Engineer: The target is an ATPase from Sphingobacteriales bacterium UPWRP_1, possibly just one domain: MNHSLTMQQTVLLNATPQKVWNALTNPAIIKQYLFGTETVTNWAAGAEIIFQGEYQGYQYRDKGVIQQIEPLQLLQYTYWSSFSGLEDLPENYSMVMYQLQPQPGNTTLLTLTQQGFTSPQTLEHSQNNWAMVLKTLKDIVEAG

The starting design is a 92-residue minibinder: RRLSREERRERRREERSREAYQALYLAMTALNGADADDLPEEGARRRRRLLKHILRRLRRFLEEAEDEDDEDLVRNARDMADFIEEVLEEEE

Modelled complex:
């Protein structure tokens, strides 16, 4: 059985949980902090969630299934990327989770968790890239 | 409307940054959870081609980077480019 590593980051957002939740579930906003990626889902437990787009002529389509969705509190889904080279099999899916905790002063603590890394090196690079994604998300929700 | 010289320079920096962020994001999705030794042959070939393209874009970003560019972005782009080179060398 392969070892599975977990990455977790927390960011304090100067924005209400409603505004943060909208940024997590509105495809037009997601496209901004996922750099052009289209999100397609019914936003319900058990629904497929698809992240797709085109990069320099390469089509990508990442996907998973929403495991839990609790408005203003929790979004959790499984995740597999068509760019990974892995077969589309259940054992090749990772897990991504966003948790929101309201804080004083109309702010929100957002925690991102991803499981399923098999290498500390890929975990470290993913952690750095997620930090940039979360910084972009922060800039977006705090501008408006 | 017309853009000033400063506005055009800022737009180019923003475009450069956006391209680098996209490249880093897609590199992350390509490398997430996968050890090169565990990939099926067809998947490995697809990933290799994509990684070569991403590497070229990251290196171009690094060549064009200026002092005004985000230090963290430049460092992450350099670190990812180095990592992709290692991956490609190991796969032959």
């Amino acid at each position: 059985m392969n070892h599975s590593l977990t990455m977790q980051q927390t960011v304090l957002l100067n924005a209400t949980p409603q505004k943060v939740w909208n940024a997590l579930t509105n495809p037009a906003i997601i496209k901004q902090y996922l750099f052009g990626t289209e999100t397609v889902t019914n936003w319900a437990a058990g629904a497929e969630i698809i992240f797709q787009g085109e990069y320099q002529g390469y089509q990508y389509r990442d996907k998973g299934v929403i495991q839990q969705i609790e408005p203003l509190q929790l979004l959790q889904y499984t995740y597999w990327s068509s760019f990974s080279g892995l077969e589309d099999l259940p054992e090749n899916y990772s897990m991504v989770m966003y948790q929101l905790q309201p804080q004083p002063g109309n702010t929100t603590l957002l925690t991102l968790t991803q499981q399923g890394f098999t290498s500390p090196q890929t975990l470290e690079h993913s952690q750095n890239n997620w930090a940039m994604v979360l910084k972009t998300l922060k800039d977006i929700v705090e501008a408006g | 409307r017309r853009l000033s010289r400063e506005e055009r320079r800022e737009r180019r920096r923003e475009e450069r940054s956006r391209e680098a962020y996209q490249a880093l994001y897609l590199a992350m999705t390509a490398l997430n959870g996968a050890d090169a030794d565990d990939l099926p042959e067809e998947g490995a070939r697809r990933r290799r081609r994509l990684l070569k393209h991403i590497l070229r874009r990251l290196r171009r970003f690094l060549e064009e980077a200026e002092d005004e560019d985000d230090e963290d972005l430049v460092r992450n782009a350099r670190d990812m480019a180095d990592f992709i080179e290692e991956v490609l060398e190991e796969e032959e």

Where do they meet?

Analyst: Binder helix 1 lies against target Phe35, Tyr55, Phe83 and the helix bearing Asn129 and Met132. The following loop reaches target Leu86, helix 2 meets Tyr55 and Tyr58, and helix 3 meets His125. All structures and binding outcomes here are computational estimates, and none has been measured.

Engineer: What does Ala34Pro + Arg47Tyr + Glu86Gln do to the binder?

Analyst: Ala34, in the loop, rests on target Leu86, while Arg47 and Glu86 only graze the target. The variant ranks far worse. Pro34 meets target Ser84 instead, and binder Gly33 loses its backbone hydrogen bond to target Thr118. Proline may distort the loop, though the substitutions aren't separated.

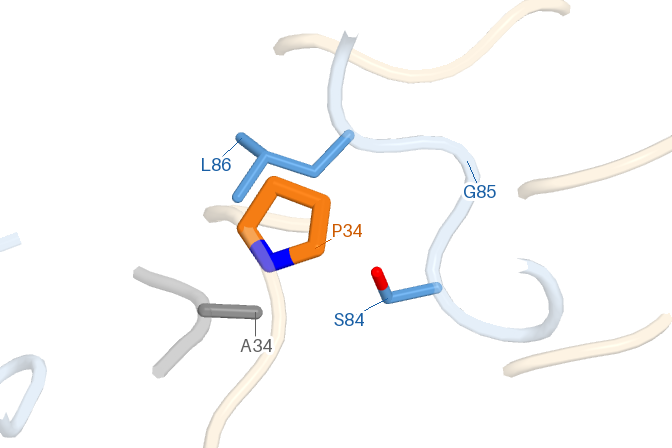
Ala34Pro near target Ser84, Gly85 and Leu86, with the old binder overlaid on the new pose (old side chain gray, new orange, target blue). Each close-up shows one of several predicted models, with close polar atoms joined by dashes; a bond that most other predictions lack is treated as absent in the text.

Engineer: And Leu39Glu + Phe83Met?

Analyst: Loop residue Leu39 covers target Gly85 and Leu86, and the binder's Phe83, on helix 3, lies against target Gln121, Thr122 and His125. The pair is predicted to diminish binding sharply. Glu39 hardly reaches the target and Met83 keeps only His125, so lost packing at either site could be responsible.

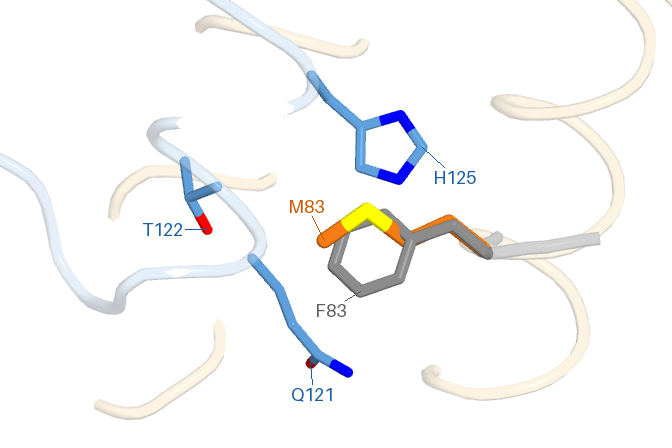
Phe83Met beside target Gln121, Thr122 and His125.

Engineer: What about Tyr21Lys alone?

Analyst: Tyr21, on helix 1, contacts target Phe35 and Met132. This variant ranks better and becomes the baseline. Lys21 still lies against Phe35. Its carbon chain may supply enough packing while the charged tip stays in water, but no new contact explains the gain.

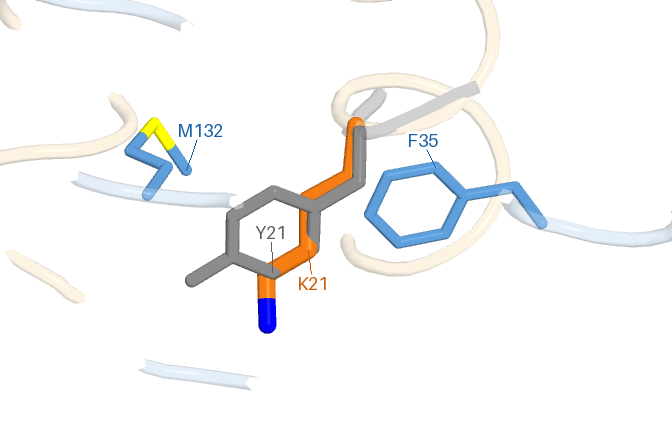
Tyr21Lys with target Phe35 and Met132.

Engineer: How does Leu24His + Ala30Asn + Asp35Ser compare?

Analyst: Leu24 makes a backbone hydrogen bond to target Asn129, Ala30 sits on target Phe83, and Asp35 brushes target Thr118. The result is far inferior by the score. His24 also bonds to Asn129 and Asn30 keeps its partner, but binder Leu26 leaves target Phe83, and binder Leu73 and Asn76 leave target Met132. The more polar side chains may unsettle the surrounding packing.

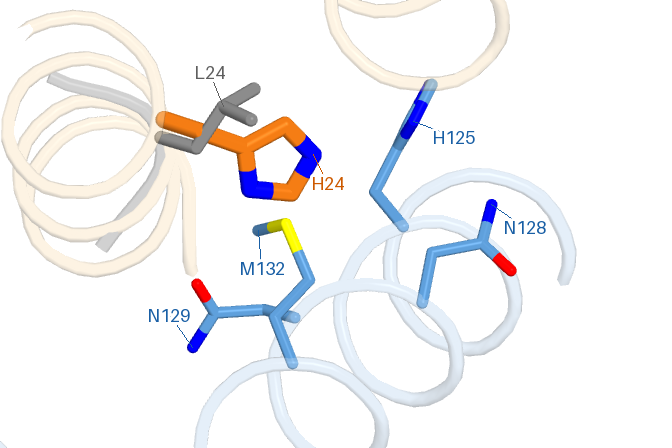
Leu24His among target His125, Asn128, Asn129 and Met132.

Engineer: Take Leu31Lys + Asn32Gly + Leu73Val.

Analyst: Leu31 skims target Thr122, Asn32 touches target Phe117, and Leu73 touches target Met132. The variant is predicted to bind much more weakly. Lys31 reaches target Thr122 and His125, but Gly32 and Val73 make scant contact. Glycine may also loosen the end of helix 1.

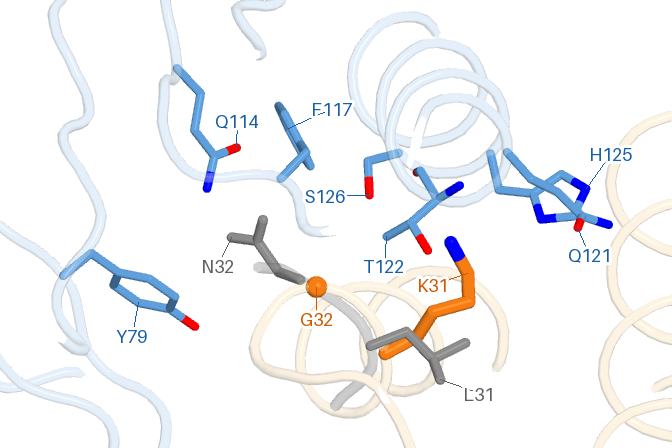
Asn32Gly and Leu31Lys near target Phe117, Thr122 and His125.

Engineer: What happens with Met28Gln + Arg47Glu + Phe83His?

Analyst: Met28, on helix 1, nestles against target Ser126, Asn129 and Trp130. Arg47 meets target Ser84, and binder Phe83 meets target Gln121 and His125. This ranks worse. His83 adds hydrogen bonds to both partners, but Glu47 retreats and Gln28 loses Asn129 and Trp130. The new bonds may not repay the loss of methionine's nonpolar fit.

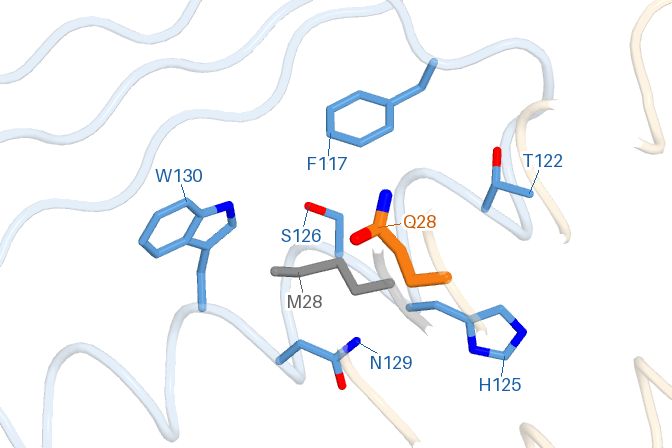
Met28Gln near target His125, Ser126, Asn129 and Trp130.

Engineer: What does Asn76Phe do?

Analyst: Asn76, on helix 3, touches target Met132. The ranking is about level, so the baseline stays. Phe76 covers target Asn128 as well as Met132, but the extra surface apparently earns little.

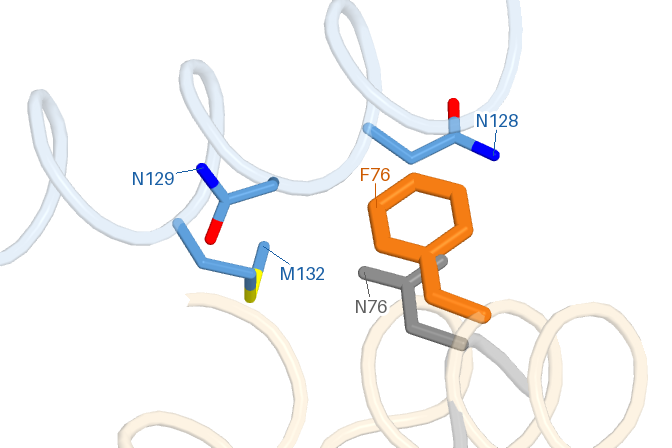
Asn76Phe beside target Asn128, Asn129 and Met132.

Engineer: And Lys21Ile + Met28Tyr?

Analyst: Lys21 lies on target Phe35, and Met28 on target Ser126, Asn129 and Trp130. Together they are predicted to diminish binding. Ile21 adds target Met132, while Tyr28 turns to hydrogen bond with target Gln114. Like glutamine, it leaves Asn129 and Trp130, suggesting that methionine fits best, although neither replacement appears alone.

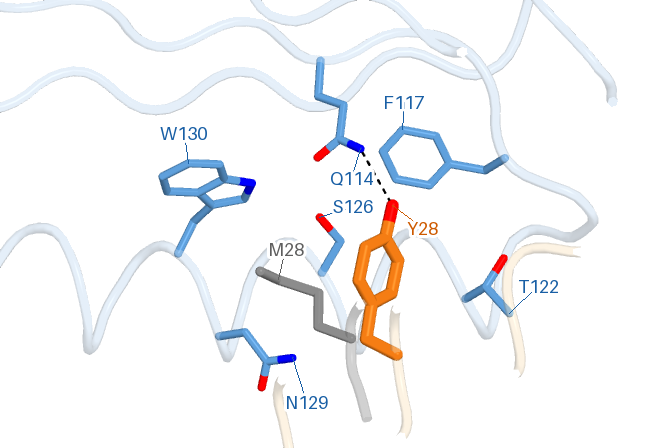
Met28Tyr among target Gln114, Phe117, Ser126 and Trp130.

Engineer: How about Asn76Ser?

Analyst: This shortens the side chain touching target Met132. Predicted binding is essentially unchanged. Ser76 merely grazes target Asn128, so the Met132 contact here seems dispensable.

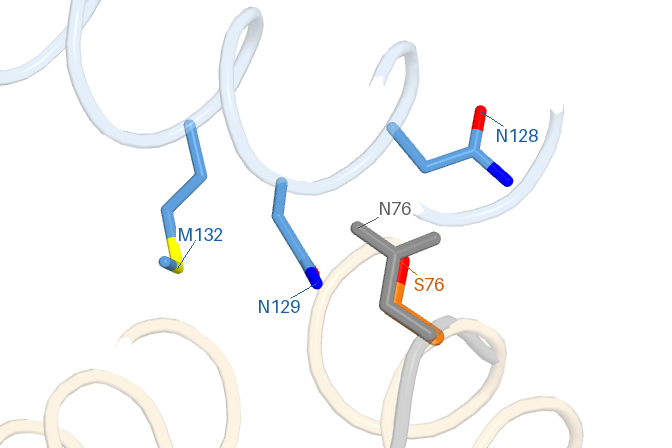
Asn76Ser near target Asn128, Asn129 and Met132.

Engineer: What of Ala30Arg + Asn76Ala?

Analyst: Ala30 rests on target Phe83, and Asn76 on target Met132. The variant ranks about the same and isn't kept. Arg30 adds target Tyr60 and a salt bridge to target Asp62, while Ala76 makes little contact. Binder Leu26, Leu39 and Pro40 each lose a partner, which may cancel the gain.

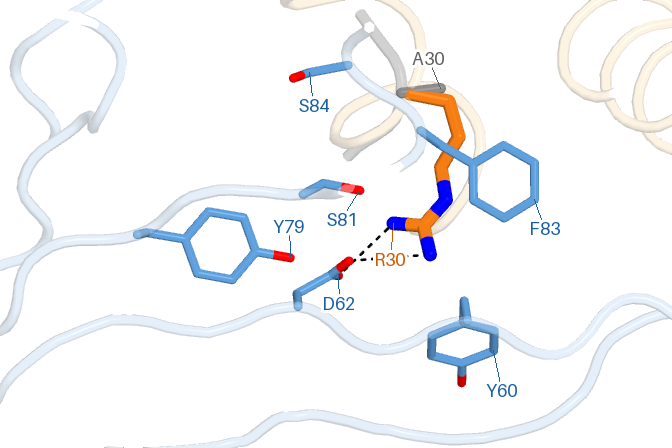
Ala30Arg with target Tyr60, Asp62 and Phe83.

Engineer: Consider Leu24Ser + Arg47Ala + His53Asp.

Analyst: Leu24 bonds through its backbone to target Asn129. On helix 2, Arg47 meets target Ser84 and His53 meets target Tyr58. The combination is inferior by the score. Asp53 gains a hydrogen bond to Tyr58, but Ser24 and Ala47 scarcely touch the target, so shrinking those two may outweigh it.

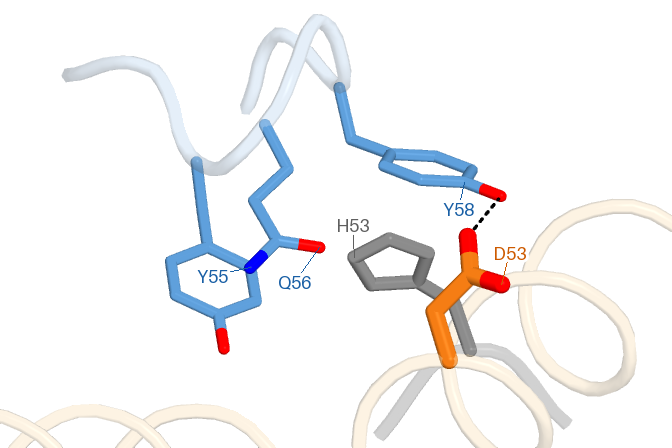
His53Asp beside target Tyr55, Gln56 and Tyr58.

Engineer: What about Gln22Arg + Phe83Tyr?

Analyst: Gln22, on helix 1, lies against target Phe35 and Tyr55 and bonds to the Phe35 backbone. Binder Phe83 contacts target Gln121 and His125. The pair is predicted to boost binding and becomes the baseline. Arg22 adds a hydrogen bond to the target's Glu54 backbone, and Tyr83 adds one to target Thr122. Both gain a polar partner without giving up packing, which may explain the result.

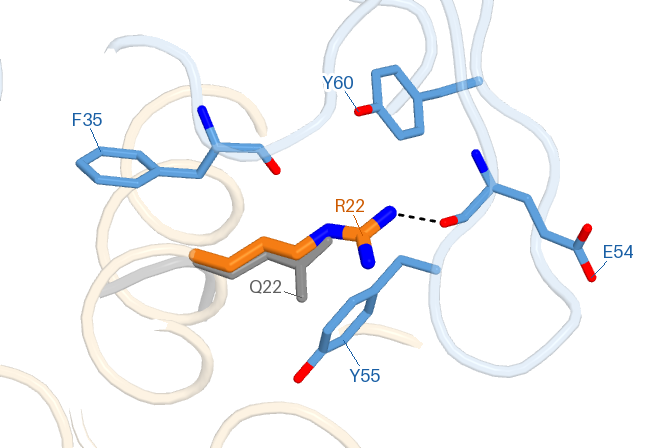
Gln22Arg with target Phe35, Glu54 and Tyr55.

Engineer: And Asn32Glu + Leu50Val + Met80Ser?

Analyst: Asn32 touches target Phe117, Leu50 on helix 2 touches target Tyr55 and Phe83, and Met80 on helix 3 touches target His125. This variant is predicted to bind more tightly, and all three carry forward. Glu32 lies on target Tyr79 and hydrogen bonds to target Gln114, Val50 sits against Tyr58 and Phe83 of the target, and Ser80 bonds to His125. Binder Leu31 now also reaches His125, and binder Asp35 bonds to target Thr122. The helices may seat better, but no single substitution can take the credit.

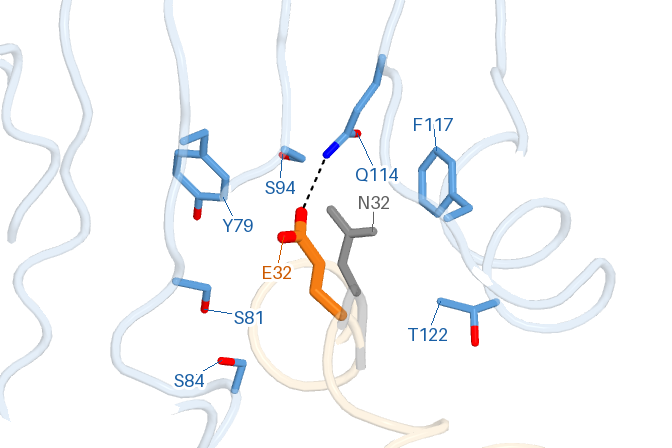
Asn32Glu near target Tyr79, Gln114 and Phe117.

Engineer: How does Arg49Thr fare?

Analyst: Arg49, on helix 2, leans on target Tyr58. The variant is comparable by the score, and the baseline holds. Thr49 keeps that contact, so neither length nor charge seems essential.

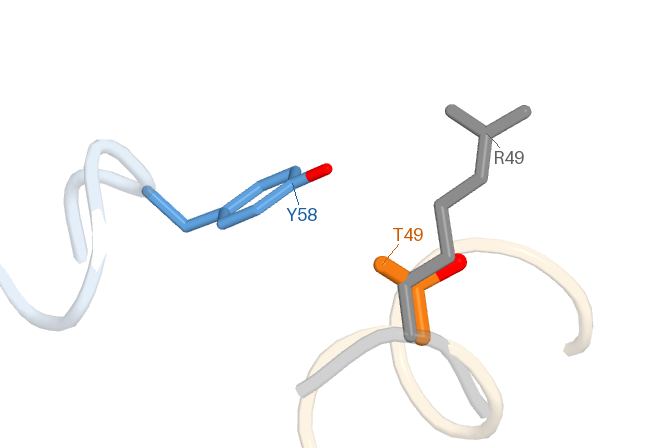
Arg49Thr beside target Tyr58.

Engineer: And Arg22Ile?

Analyst: Arg22 contacts target Phe35 and Tyr55 and bonds to the Glu54 backbone. The ranking hardly moves, so arginine stays. Ile22 keeps both rings without the bond, suggesting that covering them matters more, or that a more hydrophobic contact compensates.

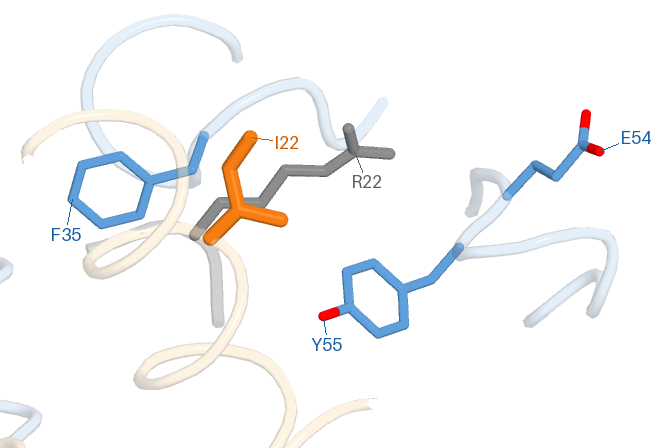
Arg22Ile with target Phe35, Glu54 and Tyr55.

Engineer: What does Arg5Pro + Arg46Phe + Tyr83Phe give?

Analyst: Arg5 has no stable target contact. Arg46, on helix 2, touches target Phe83 and bonds to the target backbone at Gln59 and Ser82, while Tyr83 bonds to target Thr122. Predicted binding stays about the same, as does the baseline. Phe46 trades those bonds for packing on target Tyr58, and binder Phe83 keeps the tyrosine's packing. The hydroxyl therefore looks optional, unless another substitution masks its loss.

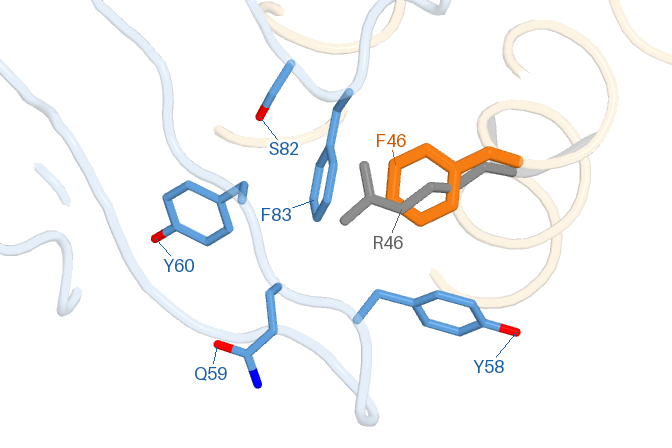
Arg46Phe among target Tyr58, Gln59, Ser82 and Phe83.

Engineer: What about Lys21Trp + Leu39Phe?

Analyst: In this baseline Lys21 touches target Phe35 and Met132, and Leu39 covers target Gly85 and Leu86. The variant ranks worse. Both rings keep those partners, but binder Leu24 stops packing against target Asn129 and binder Leu31 leaves target His125. The added bulk may displace helix 1.

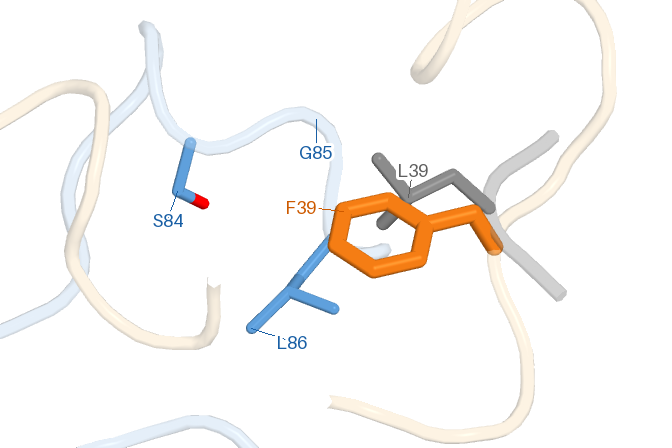
Leu39Phe beside target Ser84, Gly85 and Leu86.

Engineer: And Lys21Thr + Ala23Phe + Ala27Asn?

Analyst: All lie on helix 1, where Lys21 meets target Phe35 and Met132, Ala23 grazes target Tyr55, and Ala27 grazes target His125. Binding is predicted to be much weaker. Thr21 keeps its partners and Phe23 presses on Tyr55, but binder Leu24 loses its packing and binder Leu26 leaves target Phe83. Larger residues in place of the alanines may shift the helix.

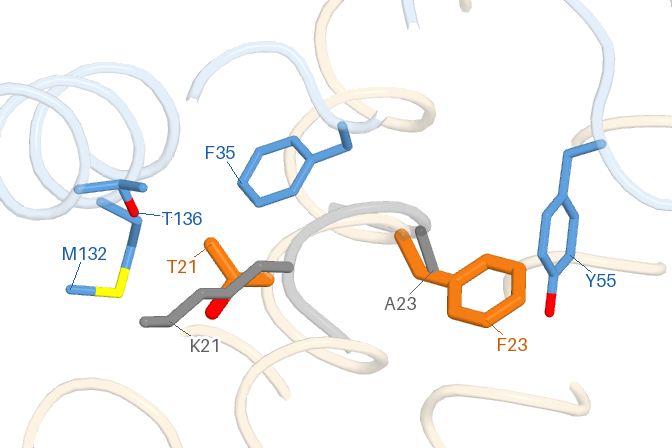
Lys21Thr and Ala23Phe near target Phe35, Tyr55 and Met132.

Engineer: Which design comes out best?

Analyst: The one carrying Tyr21Lys + Gln22Arg + Asn32Glu + Leu50Val + Met80Ser + Phe83Tyr. It ranks far better than the start, with a confidently predicted interface.

Its sequence is: RRLSREERRERRREERSREAKRALYLAMTALEGADADDLPEEGARRRRRVLKHILRRLRRFLEEAEDEDDEDLVRNARDSADYIEEVLEEEE

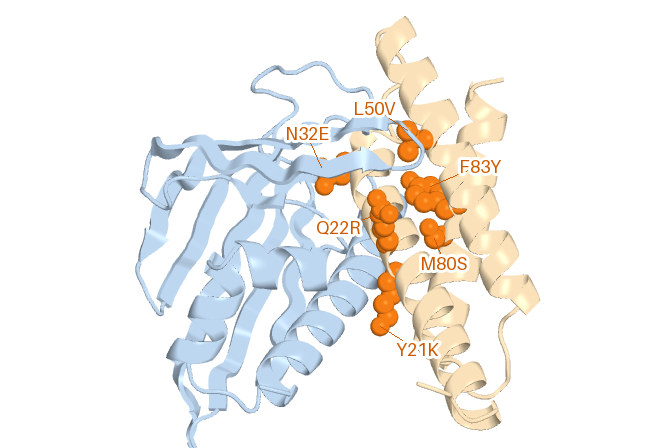
The final complex, with the target pale blue, the binder pale orange and the side chains that differ from the start as orange spheres.

Engineer: So what does this target want from a binder?

Analyst: The predictions favor a closely seated helix 1, with Leu24 against target Met132, Met28 against target Trp130, and Leu26 and Tyr25 on the target's aromatic rings. Lysine beats tyrosine at binder position 21, and arginine or isoleucine at 22 covers target Phe35 and Tyr55. Binder Leu39 suits target Leu86, and tyrosine or phenylalanine at binder position 83 suits the surface around target His125. Glu32, Val50 and Ser80 are favored as a group, while positions 49 and 76 tolerate change.

The predictions lean against polar replacements for Leu24 or Met28, proline at 34, glycine at 32, charge or bulk at 39, and larger residues at 23 and 27, though that evidence comes from combined substitutions. They give little reason to pursue an extra hydrogen bond or salt bridge at the expense of existing packing.